The target is an acyl carrier protein from Aquibium sp. ELW1220, a member of the family that ferries growing acyl chains between enzymes. The site is mostly helical, with a few loop residues, and mixes hydrophobic side chains with charged ones.

Target sequence: MGIPADQARAIVVAAIHDVTGLPPLRIAPDRKLVEDLGLDPLDFLRVVQLVEEHADIRLDDTTVAGVVTVDDLARLLLSP

The binder is an antibody Fv, made of heavy chain (HC) and light chain (LC) variable domains.

Starting design: VH: EVQLQQSGPELVKPGASVKISCKTSGYTSKDYILYWVKQSLGKSLEWIGGNFNGKGRTTYKQFFKGKATLTVDKSSSTAYMELRSLTSEDSAVYYCARFVKSRKKSTIFWGQGTSVTVSS VL: DIVMTQSQKFMSTSVGDRVSVTCKSSQNVIGFVAWYQQKPGQSPKALIYSINNRASGVPDHFTGSGSGTDFTLTISNVQSADLAEYFCQQVYILTFTFGGGTKLEIK

The two are predicted to dock like this:
Amino acid sequence: MGIPADQARAIVVAAIHDVTGLPPLRIAPDRKLVEDLGLDPLDFLRVVQLVEEHADIRLDDTTVAGVVTVDDLARLLLSP
Amino acid sequence: EVQLQQSGPELVKPGASVKISCKTSGYTSKDYILYWVKQSLGKSLEWIGGNFNGKGRTTYKQFFKGKATLTVDKSSSTAYMELRSLTSEDSAVYYCARFVKSRKKSTIFWGQGTSVTVSS
Amino acid sequence: DIVMTQSQKFMSTSVGDRVSVTCKSSQNVIGFVAWYQQKPGQSPKALIYSINNRASGVPDHFTGSGSGTDFTLTISNVQSADLAEYFCQQVYILTFTFGGGTKLEIK
């Protein structure tokens, strides 16, 4: 099954912080990964890798391709 | 400097398969995307698919699902693309390319291309 | 998939001119837009990534701009060595699409 919503968000924020160096306060749920947070394709794939490692899951390629915001990515951990 | 060396030209029959290699040398970055591009004579570039870090994600453009299979042998720093059920529409030059990032600057290295000719 | 359209297949210019190669996406681009140069018989070379950032070693007479659906590669003070085909590319989460290309001819 998925993981709790607060844990899911924490995993995603930590992964984005690790990859970008952005302070967690800037990594709000409604921030867009590319437009607001400046992720390029490598950054994004690294974030996904870290999230999968921390949550011990594998995310589907088609659902990952639909991610736009921080919350979009966290939502994938609720229902992998 | 990073260099991508592709395998040589292929002349193949319709219905056959071909496997193209792309060997990376001179590289030290741990994160990359290796992707493949098709260019038919006189035409634009078509993205086929890409692989993150070898054992990470592999994603294909929908048209190429079932046509192309991308693999990586990390021990030899060699990526492979297999094209199956070849038709004359598959005749093209195929490039591998490596997207990397250094000091917040993205760089893309390209292989020299591999010509595939499908004829009866 | 996002379609990238380069409406001009050919452009003719002279050394010293300023030219603009345009690229239009079928919807707002939420990923990166890159530009490539391909000289006859050669592999593509990256010029611009992320709309307006020059790749390492690219001369400063190449400039990228644009937003939304409209993107432009500007070549100021065109050189004879700029004889090439130019492609735009949209990149988002391993979904890549190229424009049809614009061949720049030097008189």
């Amino acid at each position: 099954m998925g993981i709790p919503a607060d844990q899911a968000r924490a995993i995603v924020v930590a992964a984005i912080h690790d990859v970008t160096g952005l302070p967690p306060l800037r990594i709000a749920p409604d921030r867009k990964l590319v437009e607001d947070l400046g992720l390029d394709p490598l950054d994004f794939l690294r974030v996904v890798q870290l999230v999968e490692e921390h949550a011990d899951i594998r995310l589907d390629d088609t659902t990952v391709a639909g991610v736009v915001t921080v919350d979009d990515l966290a939502r994938l951990l609720l229902s992998p | 400097e990073v260099q991508l060396q592709q395998s040589g030209p292929e002349l193949v029959k319709p219905g056959a398969s071909v496997k193209i290699s792309c060997k990376t040398s001179g590289y030290t970055s741990k994160d990359y995307i290796l992707y493949w591009v098709k260019q038919s004579l006189g035409k634009s570039l078509e993205w086929i698919g890409g692989n993150f870090n070898g054992k990470g994600r592999t994603t294909y453009k929908q048209f190429f699902k079932g046509k192309a299979t991308l693999t990586v042998d990390k021990s030899s720093s060699t990526a492979y693309m297999e094209l199956r059920s070849l038709t004359s529409e598959d005749s093209a030059v195929y490039y591998c390319a490596r997207f990397v990032k250094s000091r917040k600057k993205s760089t893309i290295f390209w292989g020299q291309g591999t010509s595939v000719t499908v004829s009866s | 998939d996002i379609v990238m359209t380069q409406s001009q297949k050919f452009m003719s210019t002279s050394v010293g001119d300023r030219v603009s190669v345009t690229c239009k996406s079928s919807q707002n681009v939420i990923g990166f837009v890159a530009w490539y140069q391909q000289k006859p018989g050669q592999s593509p070379k990256a010029l611009i990534y992320s709309i307006n950032n020059r790749a390492s070693g690219v001369p400063d007479h190449f400039t990228g701009s644009g937003s939304g659906t409209d993107f432009t590669l500007t070549i100021s003070n065109v050189q004879s060595a700029d004889l090439a085909e130019y492609f735009c590319q949209q990149v988002y989460i391993l979904t890549f699409t190229f424009g049809g290309g614009t061949k720049l001819e030097i008189k």

Binder residues carry an HC or LC label, and numbering runs sequentially along each chain, without a standard antibody scheme. Every structure and binding outcome here is computed, and none is measured.

At the start, HC I33, HC F52, HC F99 and several LC residues cover the target's P41, L42 and L45, while HC R57 and HC K101 pair with acidic residues. Each trial makes one replacement in the baseline, the best design so far.

## Trial 1: LC F32H

LC F32H strengthens predicted binding to the target. The phenylalanine, in CDR-L1, rests against target D40 and P41, whereas the more polar histidine holds no steady contact in this model.

The pose shifts as well. HC D31 gains a salt bridge with target R46, and LC F96 meets target P41. HC I33 and HC F99 leave that proline, and LC Y92 loses its hydrogen bond to the target's V67 backbone. The benefit may therefore come from the new seating. LC F32H joins the baseline.

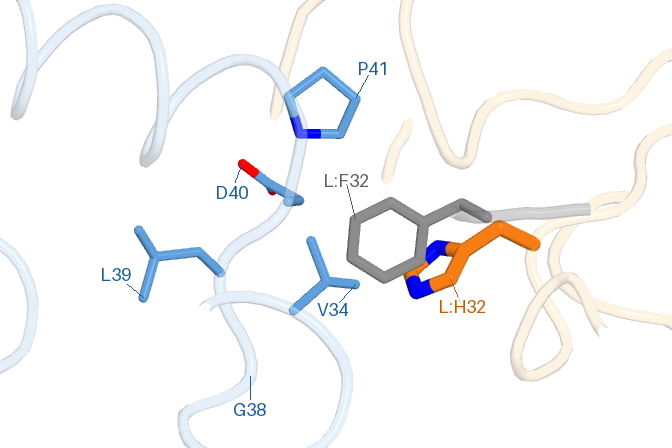
LC F32H near target V34, D40 and P41, with the old side chain in gray, the new one in orange and target residues in blue. The close-ups each come from a single predicted structure, whose polar contacts are dashed; some don't hold up in repeat predictions, and the text doesn't count them.

## Trial 2: HC R57F

Predicted affinity following HC R57F turns out lower. This CDR-H2 arginine forms salt bridges with the target's E52 and D61, hydrogen-bonds to its L59 backbone, and lies against its L45 and V64. Phenylalanine can supply neither the charge nor the hydrogen bond, a likely cause, though the variant's pose is too uncertain to interpret. The arginine stays.

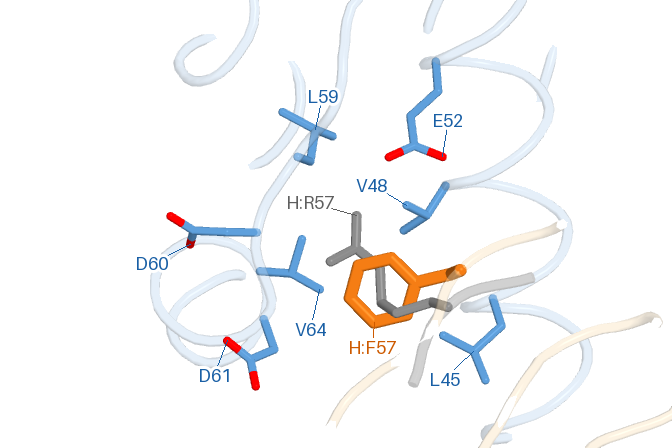
HC R57F with target L45, E52, L59, D61 and V64.

## Trial 3: HC S106L

The verdict on HC S106L is a predicted gain. This CDR-H3 serine hydrogen-bonds to target D40 in the starting design, but has no steady partner in the current baseline. Leucine packs against that aspartate, so its larger side chain plausibly fills unused space.

Elsewhere, HC F99 regains target P41 and LC I30 reaches target V34, while HC F52 releases target L42 and HC R57 releases target V64. The leucine is carried forward.

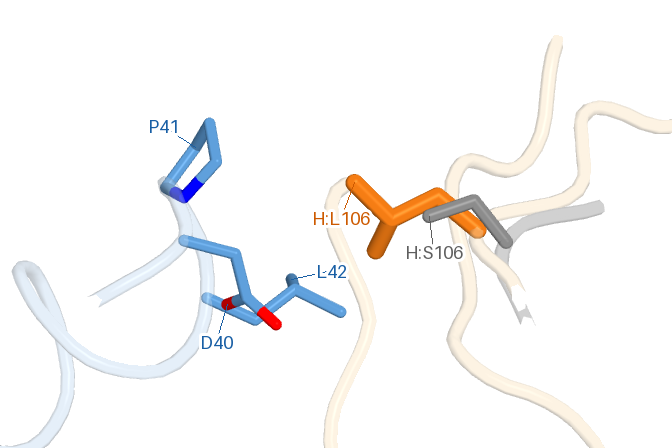
HC S106L beside target D40, P41 and L42.

## Trial 4: HC D31G

When HC D31G is modeled, the complex is greatly destabilized. Glycine removes the CDR-H1 carboxylate that pairs with target R46, and it also makes the backbone more flexible. Either could matter, but the variant cannot be placed reliably on the target. The baseline keeps its aspartate.

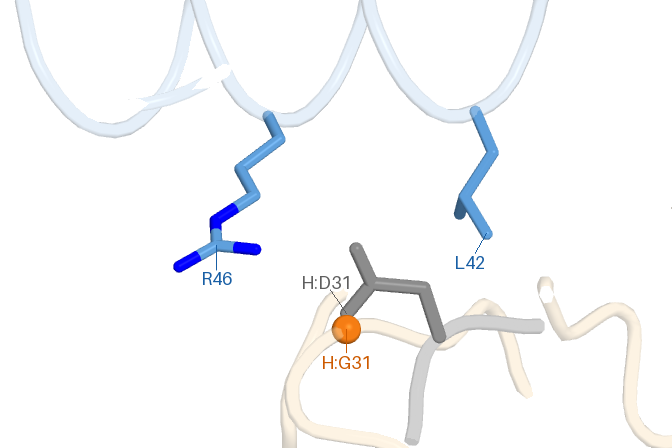
HC D31G with target L42 and R46.

## Trial 5: HC N53Q

What HC N53Q produces is much weaker predicted binding. The CDR-H2 asparagine only grazes target R46, and glutamine, one methylene longer, finds no steady partner. These contacts do not explain so large a loss. The replacement is dropped.

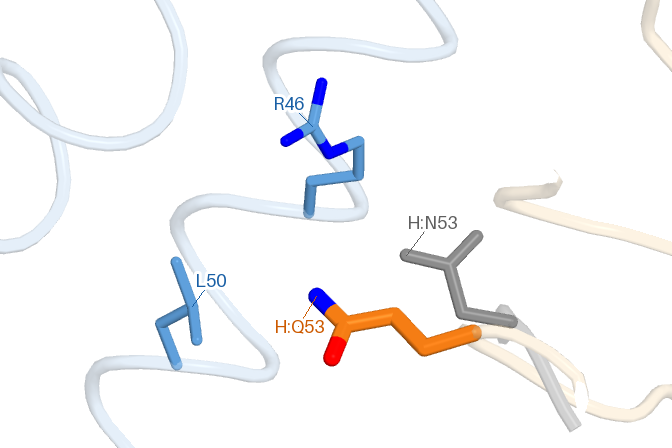
HC N53Q near target R46 and L50, with the old binder laid onto the new pose.

## Trial 6: LC I93R

LC I93R is predicted to strengthen binding. In the baseline, this CDR-L3 isoleucine touches only target A65. Arginine keeps that contact, adds target F44, and hydrogen-bonds to the target's V67 backbone. It seems to suit the spot because its long hydrocarbon stem can pack while its polar tip donates a hydrogen bond.

HC T59 also gains packing and a hydrogen bond with target D61, and HC L106 reaches target L42, although LC Y92 leaves target V34. LC I93R enters the baseline.

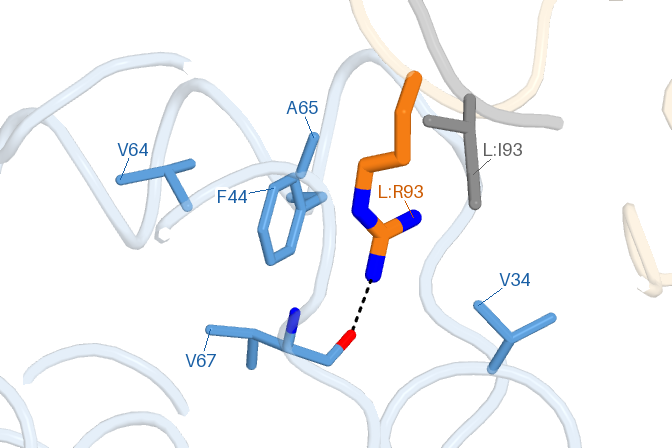
LC I93R with target F44, A65 and V67.

## Trial 7: HC R57F

Computed affinity following HC R57F, now tried on the updated baseline, turns out lower. This time the phenylalanine has a readable position, against target L45 and V48. That hydrophobic contact apparently cannot repay the lost salt bridges to target E52 and D61 and the hydrogen bond to target L59. Arginine is retained, even with the like charge of target R58 nearby.

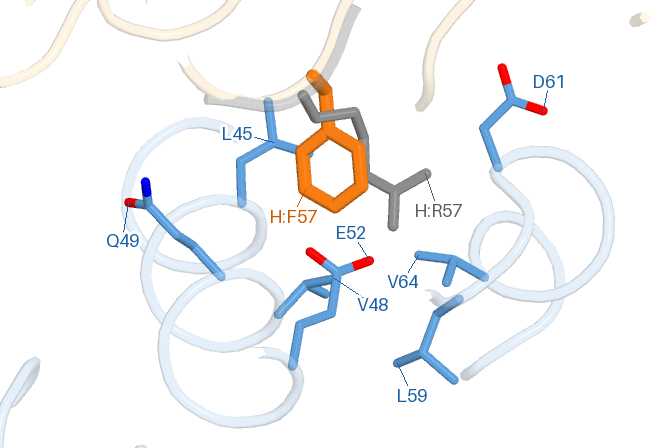
HC R57F with target L45, V48, E52, L59 and D61.

## Trial 8: LC I30P

For LC I30P, the computed verdict is neutral. Isoleucine and proline both sit against target V34 and E35 from CDR-L1, and LC Y92 regains target V34. Either nonpolar side chain appears adequate here, and the baseline is unchanged.

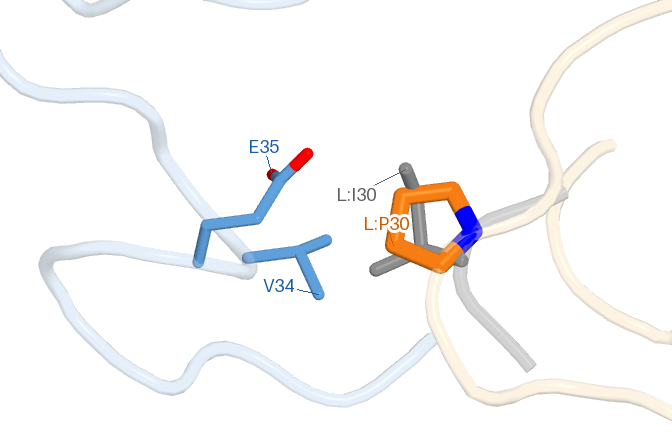
LC I30P beside target V34 and E35.

## Trial 9: HC L34D

When HC L34D is modeled, the stability of the complex is essentially unaffected. Neither side chain at this CDR-H1 position makes steady contact with the target, which probably explains the indifference. That says little about whether the antibody would fold as well with a charge here. The leucine stays.

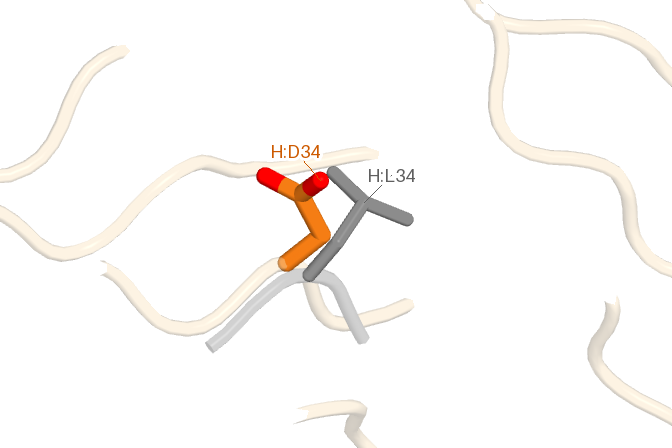
HC L34D, with no target residue close enough to draw.

## Trial 10: HC T107I

What HC T107I produces is about the same predicted binding. Although it follows HC L106 in CDR-H3, this position engages the target steadily with neither threonine nor isoleucine, so the added hydrophobicity seems to have no partner. The replacement is not kept.

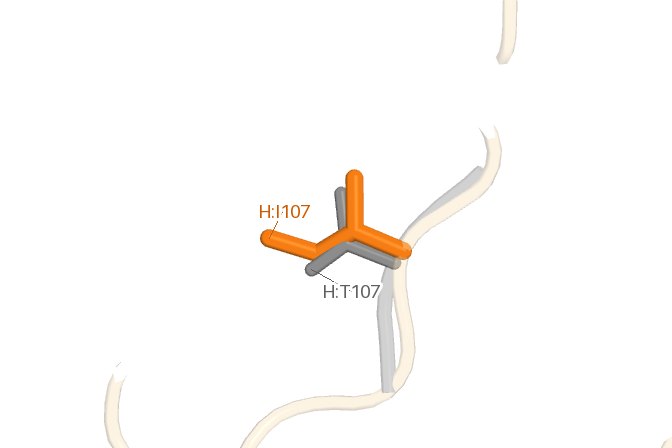
HC T107I, with no target residue near enough to show.

## Trial 11: LC V91F

LC V91F weakens predicted binding. The CDR-L3 valine just brushes target P41, and phenylalanine packs against it more fully. However, LC H32, which by now rests on that proline, loses its contact, and HC L106 parts from target L42. LC Y92 gains target V34, but the bulky ring may cost its neighbors more than it adds. The baseline keeps valine.

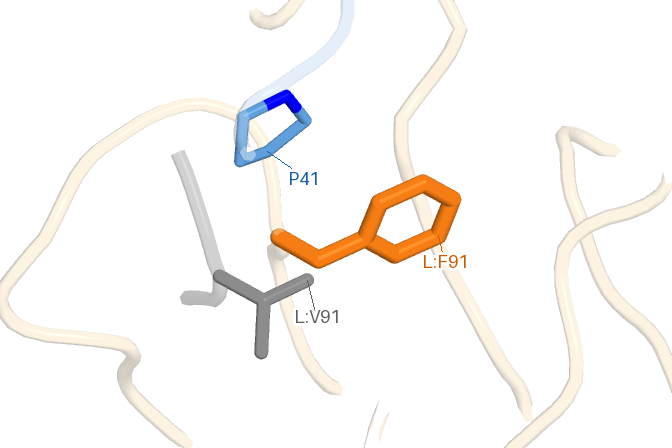
LC V91F beside target P41.

## Trial 12: LC L94V

Expected affinity following LC L94V turns out lower. The CDR-L3 leucine reaches target L45, whereas the shorter valine meets target A65 instead. HC T59 loses its hydrogen bond to target D61, and HC L106 loses target L42.

LC R93 gains a hydrogen bond to the target's A65 backbone, and the charges of HC R57 and target R58 move apart, but this apparently does not compensate. Leucine's reach seems to matter, and it stays.

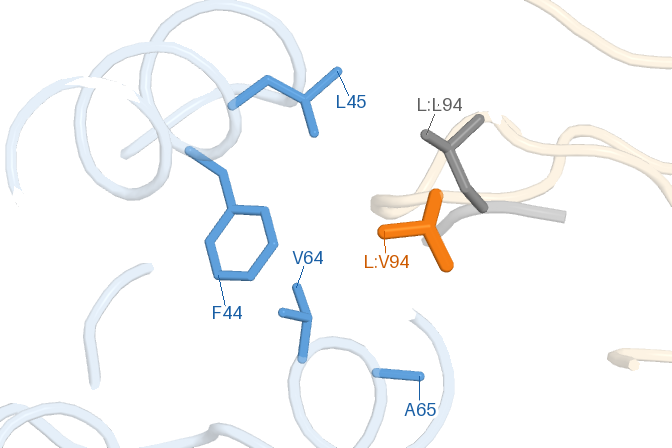
LC L94V with target F44, L45, V64 and A65.

## Trial 13: HC N53E

The verdict on HC N53E is a large predicted loss. Both asparagine and glutamate only skim target R46 and Q49, so the new charge earns no salt bridge. Farther away, LC R93 loses its packing on target F44 and A65, while LC Y92 gains target V34.

Since neutral glutamine also fares badly, extra length or an altered CDR-H2 shape is a likelier cause than charge alone, though the contacts cannot settle it. Asparagine remains.

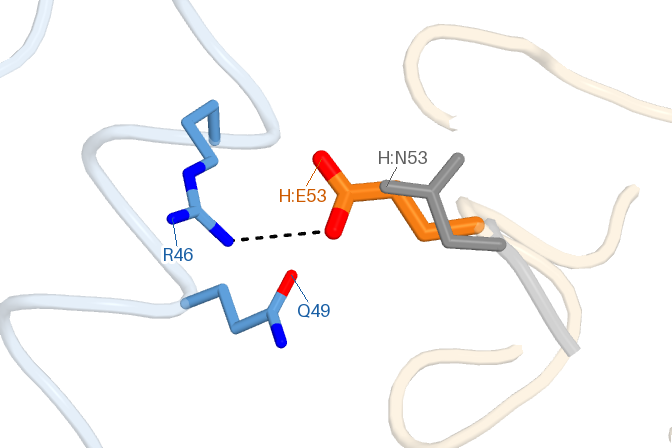
HC N53E near target R46 and Q49.

## Trial 14: HC R57Y

When HC R57Y is modeled, the complex is strongly destabilized. Like phenylalanine, tyrosine settles on target L45 and V48, and its hydroxyl recovers none of arginine's polar links to target E52, D61 and L59. That is probably the main cost. HC L106, LC H32 and LC R93 also lose packing, despite new contacts from LC Y92 to target V34 and from LC R93 to the target's A65 backbone. The replacement is discarded.

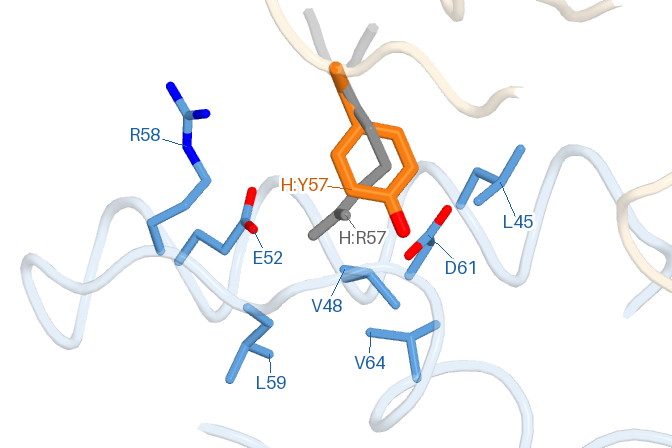
HC R57Y with target L45, V48, E52, R58, L59 and D61.

## Trial 15: HC L106K

What HC L106K produces is weaker predicted binding. Leucine touches both D40 and L42 on the target. Lysine keeps only the aspartate contact and forms no salt bridge despite its opposite charge, which suggests that nonpolar packing is worth more here.

HC T59 loses its hydrogen bond, and LC H32 and LC R93 lose packing, while HC F52 and LC Y92 gain some. The leucine stays.

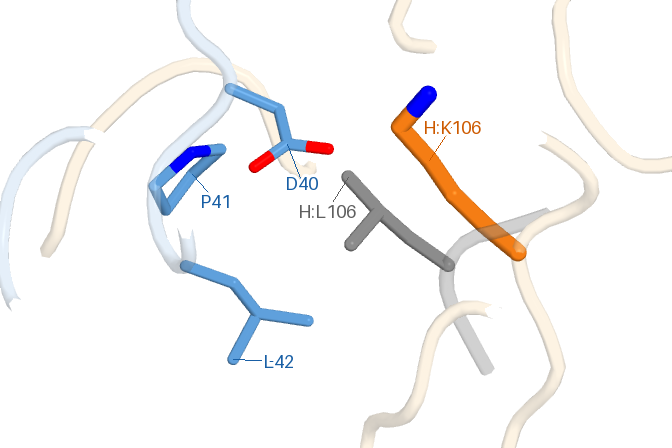
HC L106K beside target D40, P41 and L42.

## The final design and what the target favors

The best design combines LC F32H, HC S106L and LC I93R. Its predicted binding is far better than that of the starting design, with moderate confidence in the modeled interface.

Final design: VH: EVQLQQSGPELVKPGASVKISCKTSGYTSKDYILYWVKQSLGKSLEWIGGNFNGKGRTTYKQFFKGKATLTVDKSSSTAYMELRSLTSEDSAVYYCARFVKSRKKLTIFWGQGTSVTVSS VL: DIVMTQSQKFMSTSVGDRVSVTCKSSQNVIGHVAWYQQKPGQSPKALIYSINNRASGVPDHFTGSGSGTDFTLTISNVQSADLAEYFCQQVYRLTFTFGGGTKLEIK

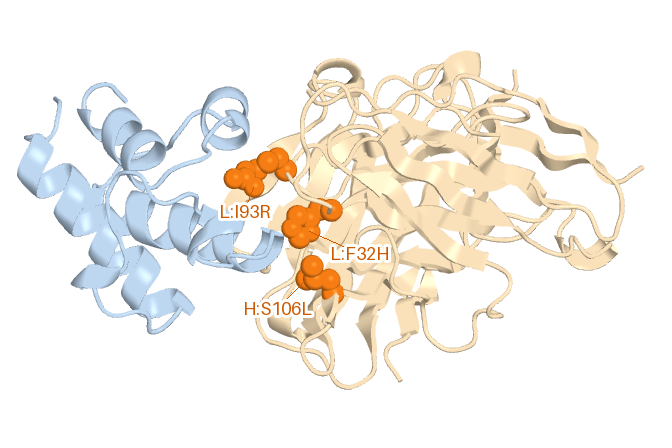
The final complex, with the target in pale blue, the binder in pale orange and side chains that differ from the start as orange spheres.

The predictions favor a binder that covers the target's P41, L42 and L45 with nonpolar side chains, here HC I33, HC F52, HC F99, HC L106 and LC L94. Fit appears to count for more than bulk. Leucine beats serine and lysine at HC 106 and valine at LC 94, but near target P41, LC H32 and LC V91 are each preferred to phenylalanine.

Around that patch, the models favor well-placed polar partners. HC R57 pairs with target E52 and D61, HC D31 with target R46, and the untested HC K101 with target D40 and D43. LC R93 combines packing with a hydrogen bond to the target's V67 backbone.

The predictions argue against aromatic rings at HC 57, glycine at HC 31, and lengthening HC N53 to glutamine or glutamate, however lightly that asparagine seems to touch the target.